Tuning a helical minibinder against a DUF427 protein

The target is a DUF427 domain-containing protein from Alphaproteobacteria, possibly a single domain of it: MGQLMSGKEHKSGYESHPGHLLRLMPAGRRVRVRFNGELLADSTRALELFEGEYAPVFYLPREDVKMELLTPTKSVTWCPFKGEASYWSLEGEGGQDAVWSYEDPFVEMAEIKDYLAFYPNKVEFEVEPA

The starting design is a 75-residue minibinder: GIWDELEALLEEYLEKGEEVETVEEQIDLVADYYYNHTQIVRRNASQGFDYTEMFQFHHKATTRLFNRVEELRNQ

Predicted starting complex, target first:
């Protein structure tokens, strides 16, 4: 069978780089996401992932996202510390592969399993105190 | 600037990957690349630039290196 077994057959990057900084925290805020004005998500349960000096990334549970507005694509990316990411597009110009999710993350990132993240240059975030 | 440094890092690791003969060695190389990319961003954090384009580049670049793992696995 030609199925990829990367999560089971690959050591995580933490074996060679145990100091790689990934930190998950509840965002503690209301996070809404829009694309071309249309509301895609509205969550008070977002996680905020801090990775080095990058701007933090919001990860939203799928139950707070209008999944019917997302179209899965064949795009895949891989992170040595998180695993394989699957992608979704939004309908309309500029929406290609705007959304990703780790559906089978390494054990260190289990808390973001199936959560969705959005590229901030492709969607509009509205963040309010919770 | 930082873009030149990030692109040079990727080029270096793509070249190293062409000399790697095992899956395990290539996986280590991808992890090294990813870690070093984040250190470059860390060292330049005070410059006040938009990290979004860099993050998309990082996802794609890391995946290019990881594709070599699949090539080696299928040999």
């Amino acid at each position: 069978m030609g199925q990829l077994m990367s999560g089971k057959e690959h050591k995580s990057g933490y074996e060679s780089h145990p100091g790689h900084l990934l930190r998950l925290m509840p965002a503690g805020r209301r996070v809404r996401v829009r694309f071309n004005g249309e509301l895609l998500a509205d969550s008070t349960r977002a996680l905020e992932l801090f990775e080095g000096e990058y701007a933090p990334v919001f990860y939203l549970p799928r139950e707070d996202v209008k999944m019917e507005l997302l179209t899965p694509t064949k795009s895949v990316t891989w992170c040595p510390f998180k695993g394989e990411a699957s992608y979704w597009s939004l309908e309309g110009e500029g929406g290609q592969d705007a959304v990703w999710s780790y559906e089978d993350p390494f054990v260190e990132m289990a808390e973001i399993k199936d959560y969705l993240a959005f590229y901030p240059n492709k969607v509009e975030f509205e963040v309010e105190p919770a | 600037g930082i873009w030149d440094e990030l692109e040079a890092l990727l080029e270096e690791y793509l070249e190293k990957g062409e000399e790697v003969e095992t899956v395990e060695e290539q996986i280590d190389l991808v992890a090294d690349y990813y870690y070093n990319h984040t250190q470059i961003v860390r060292r330049n954090a005070s410059q006040g630039f938009d990290y979004t384009e860099m993050f998309q580049f990082h996802h794609k670049a890391t995946t290019r290196l990881f594709n070599r793992v699949e090539e080696l696995r299928n040999q």

The site is built mostly from the target's loops and strands. The binder's second helix runs past target H10, K11, H17 and H20, meets the stretch from W78 to K82, and reaches the loop carrying E53 and Y54. Its third helix also meets target Y54 and W78, and covers T77, W100 and the loop from Y119 to N121. Every structure and binding outcome here comes from computation, with nothing measured in the lab. Each variant makes one mutation in the binder and is compared with the current lead, which at first is the starting design.

1. What does R73V do, near the end of the third helix? Predicted affinity is lower. The arginine hydrogen-bonds to target H10, and valine has neither the reach nor the polar group to do the same. Losing that bond is a plausible cause, though the variant cannot be placed on the target reliably enough to check.

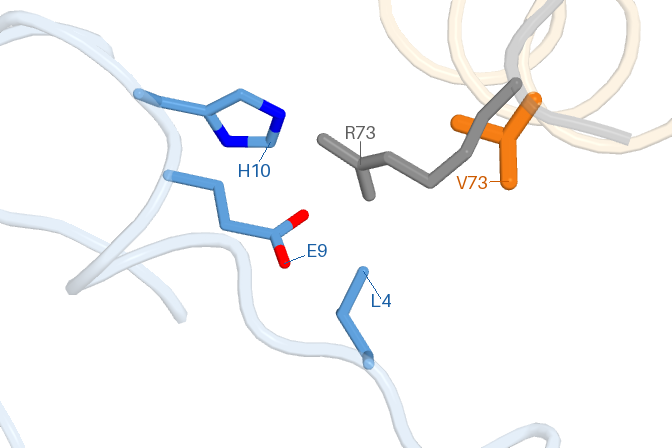
R73V near target L4, E9 and H10, with the variant laid onto the earlier design's pose, the old side chain in gray, the new one in orange and target residues in blue. These views use one predicted model apiece and draw its polar contacts as dashes; the text counts only contacts that most of the models share.

2. How does H37Y fare in the second helix? It gives much lower predicted affinity. Binder H37 rests against target Y54 and hydrogen-bonds to it, while the tyrosine variant has no dependable bound model. Tyrosine can form hydrogen bonds too, but it is longer and carries its polar group farther out, so it probably cannot reproduce the histidine's geometry.

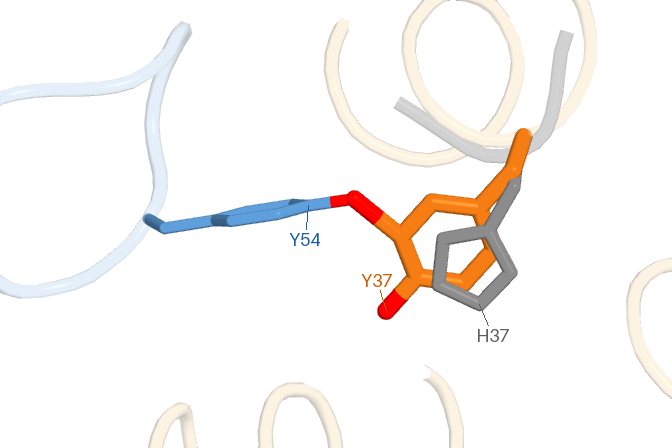
H37Y beside target Y54.

3. What happens with T52Y, early in the third helix? Predicted affinity drops. The compact threonine sits against target P120 and N121. An aromatic ring may be too bulky so close to that loop, although the variant's position on the target is too uncertain to show a clash.

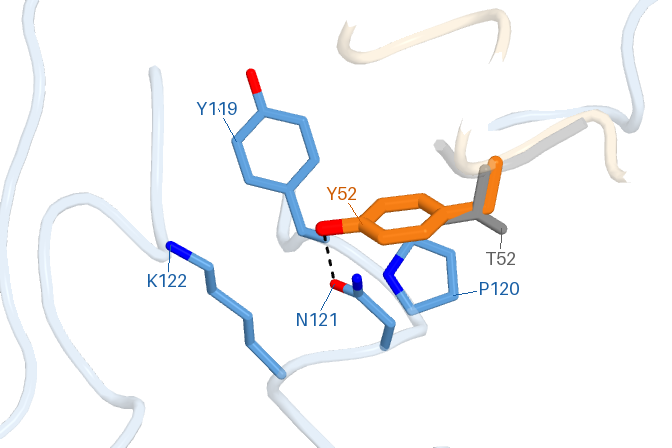
T52Y with target Y119, P120, N121 and K122.

4. Does V23L, in the second helix, change anything? Yes, predicted affinity is lower. Binder V23 has no consistent contact with the target in the current lead, and the slightly longer leucine yields no trustworthy arrangement of the complex. The contacts do not explain this result.

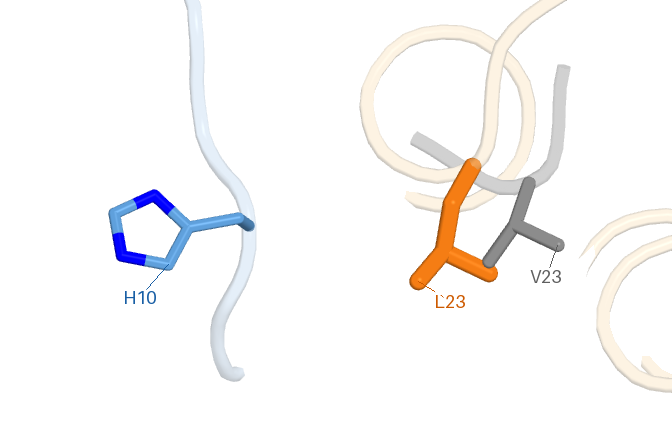
V23L near target H10.

5. What about A45L, in the loop between the second and third helices? Predicted affinity falls sharply. Alanine's methyl group lies against target E53, and with leucine the binding mode becomes uncertain. A likely reading is that a larger, greasy side chain fits poorly beside this charged loop residue.

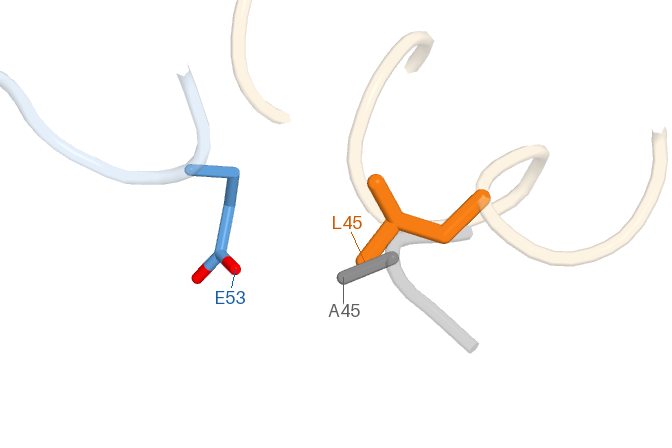
A45L next to target E53.

6. How does the design respond to H58L in the third helix? Its predicted affinity is far lower. The histidine only grazes target Y54, and the variant offers no reliable complex to inspect, so the contacts say little about why the loss is so large. Leucine's side chain cannot hydrogen-bond, which may matter this close to a tyrosine.

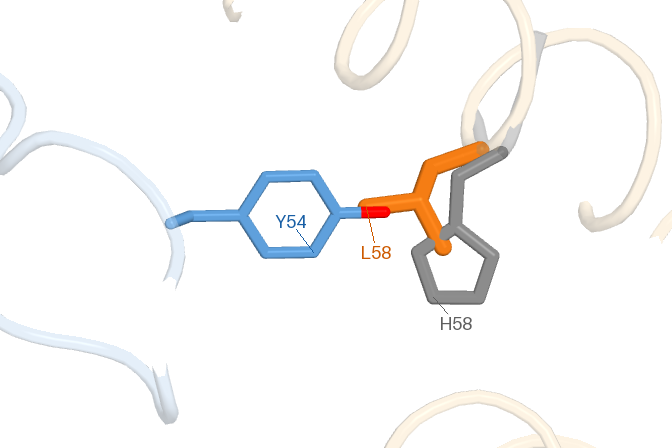
H58L near target Y54, with the variant laid onto the earlier design's pose.

7. What is the effect of Y34V, in the middle of the second helix? Much lower predicted affinity follows. Binder Y34 nestles among target H20, E51, C79, P80 and F81, and hydrogen-bonds to E51 and K82. A ring tipped with a hydroxyl suits this partly nonpolar, partly charged pocket. Valine offers neither feature, which probably explains why no convincing complex emerges.

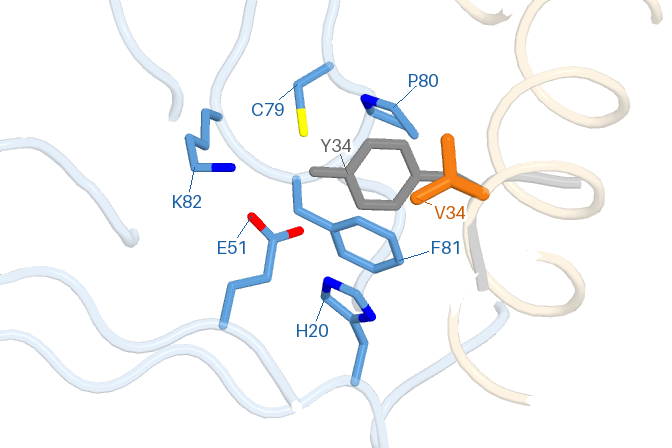
Y34V among target H20, E51, C79, P80, F81 and K82.

8. What does H58Q do in the third helix? Predicted affinity is higher, and this variant becomes the current lead. Where histidine only brushes target Y54, glutamine lies against it and forms a hydrogen bond. Taken with the leucine result, this suggests that the position needs a polar group, and that flexible glutamine places one better than histidine's rigid ring does.

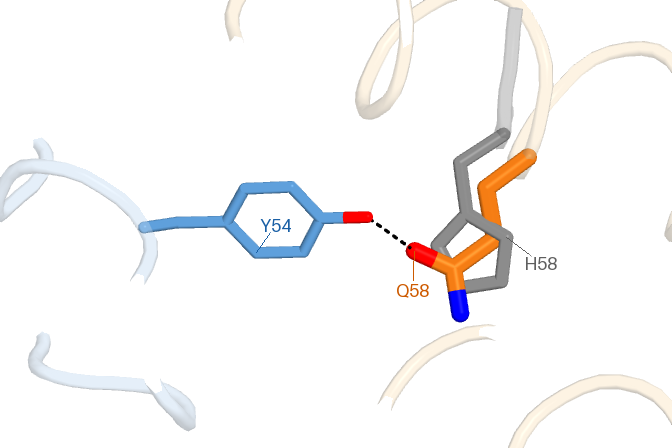
H58Q beside target Y54.

9. With H58Q carried forward, how does A31M fare in the second helix? It lowers predicted affinity. Alanine touches target P80, and methionine keeps that contact while also reaching target K11, S12 and G13. However, binder Y34 loses its hydrogen bond to target K82. The longer side chain may nudge the helix out of place, costing more at the tyrosine pocket than the added contacts return.

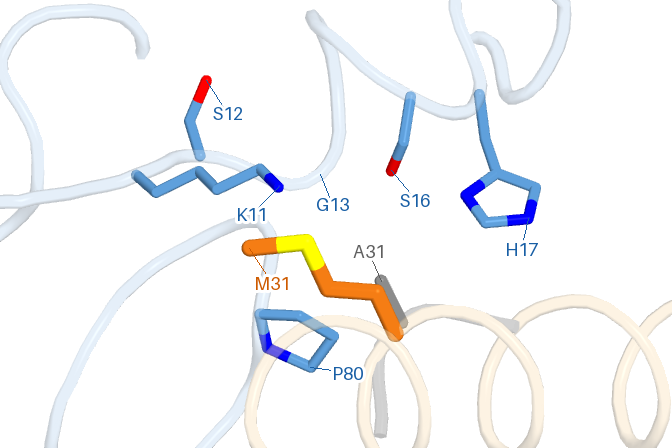
A31M with target K11, S12, G13, S16, H17 and P80.

10. What happens with M54V in the third helix? Predicted affinity rises, so the current lead now carries M54V/H58Q. The binder's methionine makes only glancing contact with target Y54, whereas valine settles against it. A short, branched side chain probably presents a firmer nonpolar surface to the ring, and it has less flexibility to give up on binding.

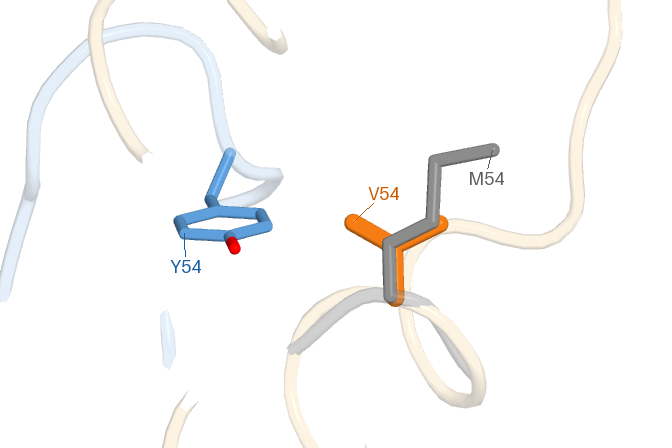
Binder mutation M54V beside target Y54.

11. How about Y51A, one turn earlier in the same helix? The variant has lower predicted affinity. Binder Y51 leans on target Y54, which alanine can scarcely reach. Binder Q58 also stops packing against that residue, suggesting that the large side chain at position 51 helps hold the target's ring where its other partners can meet it.

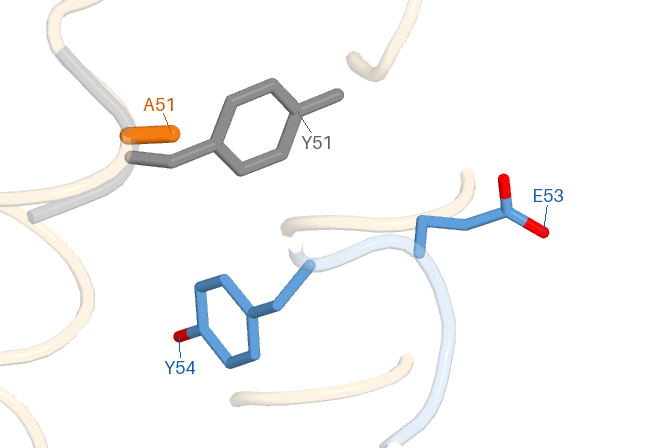
Y51A near target E53 and Y54.

12. What comes of T52R in the third helix? Predicted affinity is much lower. Arginine touches target P120 and N121, just as threonine does, but other contacts shift. Binder F55 gains contact with target V57, while binder H59 leaves target T77, meets W100 and hydrogen-bonds to Y119. These changes do not readily account for so large a loss. Since tyrosine also does worse here, the simplest inference is that position 52 favors a small residue.

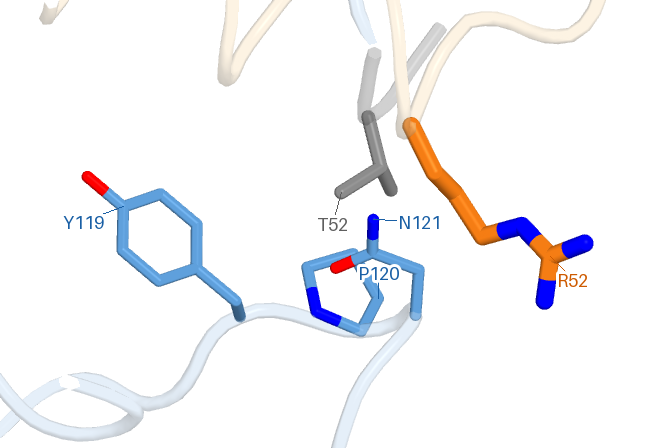
T52R with target Y119, P120 and N121.

13. Where does F55V, also in the third helix, leave the design? Predicted affinity ends up far lower. In the current lead, phenylalanine spans target Y54, W100 and Y119, while valine reaches only Y54. Target Y54 also loses its hydrogen bond with binder H37 and its packing with binder V54, though binder H59 gains a hydrogen bond to target Y119. The phenyl ring appears both to fill an aromatic hollow and to keep its neighbors seated.

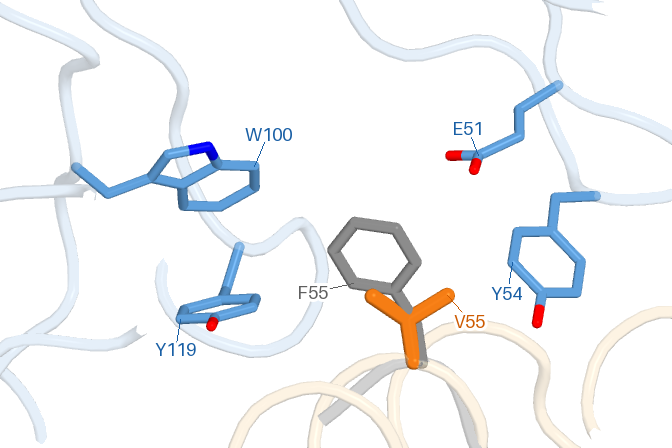
F55V among target E51, Y54, W100 and Y119.

14. What does Y34V do now that M54V/H58Q is in place? Once again, predicted affinity is much lower. The mutation removes the ring that fits against target H20 and C79 to F81, along with the hydroxyl that bonds to target E51 and K82, and the complex cannot be modelled with confidence. The added contacts around target Y54 apparently cannot make up for this pocket.

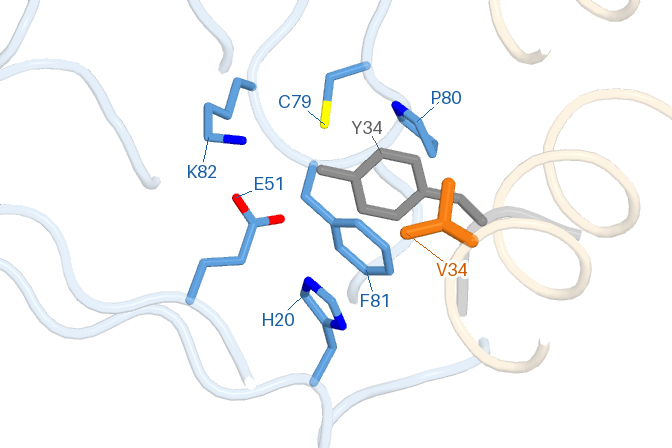
Y34V in the M54V/H58Q design, with target H20, E51, C79, P80, F81 and K82.

15. How does I27D fare, early in the second helix? It gives higher predicted affinity and joins M54V/H58Q in the current lead. Isoleucine simply rests against target H10 and K11. Aspartate keeps both contacts and adds hydrogen bonds to H10 and the backbone of K11. Nearby, binder V23 now touches target H10, and binder V30 touches target P80. A carboxylate plausibly suits this basic loop better than a hydrocarbon does, and may draw the helix closer.

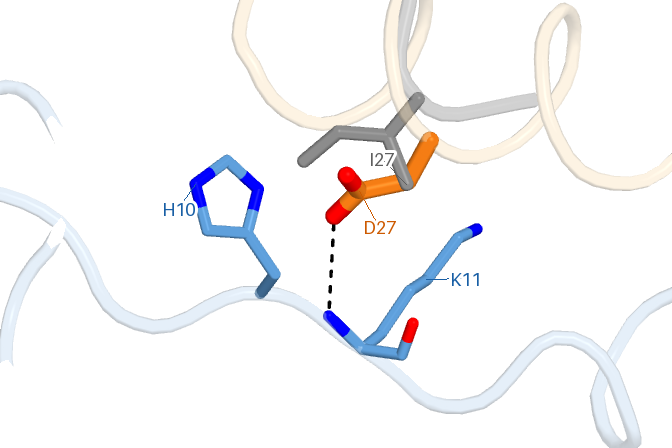
I27D beside target H10 and K11.

16. What is the effect of H59L in the third helix? Predicted affinity is about the same, and the current lead keeps its histidine. Binder H59 contacts target T77, W100 and Y119 and hydrogen-bonds to Y87 and Y119. Leucine retains only the T77 contact, while binder Y51 picks up one with target E53. The contacts do not explain the even result, though the histidine's bonds may do little more than repay the cost of shedding water.

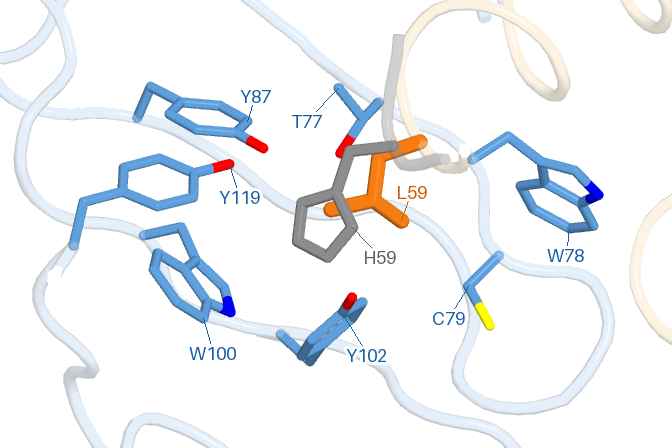
H59L with target T77, W78, C79, Y87, W100, Y102 and Y119.

The best design overall is I27D/M54V/H58Q, with a confidently modelled interface and much higher predicted affinity than the start: GIWDELEALLEEYLEKGEEVETVEEQDDLVADYYYNHTQIVRRNASQGFDYTEVFQFQHKATTRLFNRVEELRNQ

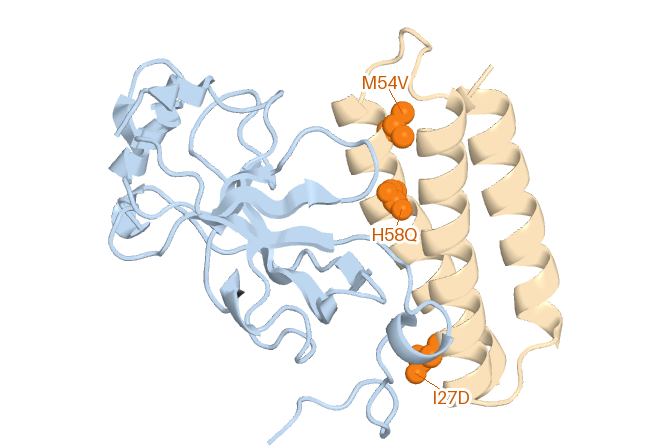
The final complex, with the target in pale blue, the binder in pale orange and the side chains of I27D/M54V/H58Q as orange spheres.

So what does this target want from a binder? The predictions favor two aromatic anchors. One is a tyrosine at binder position 34, with its ring against target P80 and F81 and its hydroxyl bonded to target E51 and K82. The other is a phenylalanine at position 55, set among target Y54, W100 and Y119. Trimming either to valine carries a large predicted cost.

They also favor surrounding target Y54 with both polar and nonpolar partners. On the binder, histidine at 37 and glutamine at 58 supply hydrogen bonds, while tyrosine at 51 and valine at 54 supply packing. At the target's H10 and K11 loop, an aspartate at binder position 27 is preferred to isoleucine, next to the salt bridge from binder D28 to K11. Arginine at binder position 73 does better than valine in the starting design, although its bond to target H10 is absent from the final model.

The changes to avoid, by these predictions, are extra bulk at binder positions 23, 31, 45 and 52, tyrosine at 37 and leucine at 58. The number of contacts alone is a poor guide: methionine at 31 touches more of the target yet lowers predicted affinity, while leucine at 59 touches less and leaves it essentially unchanged.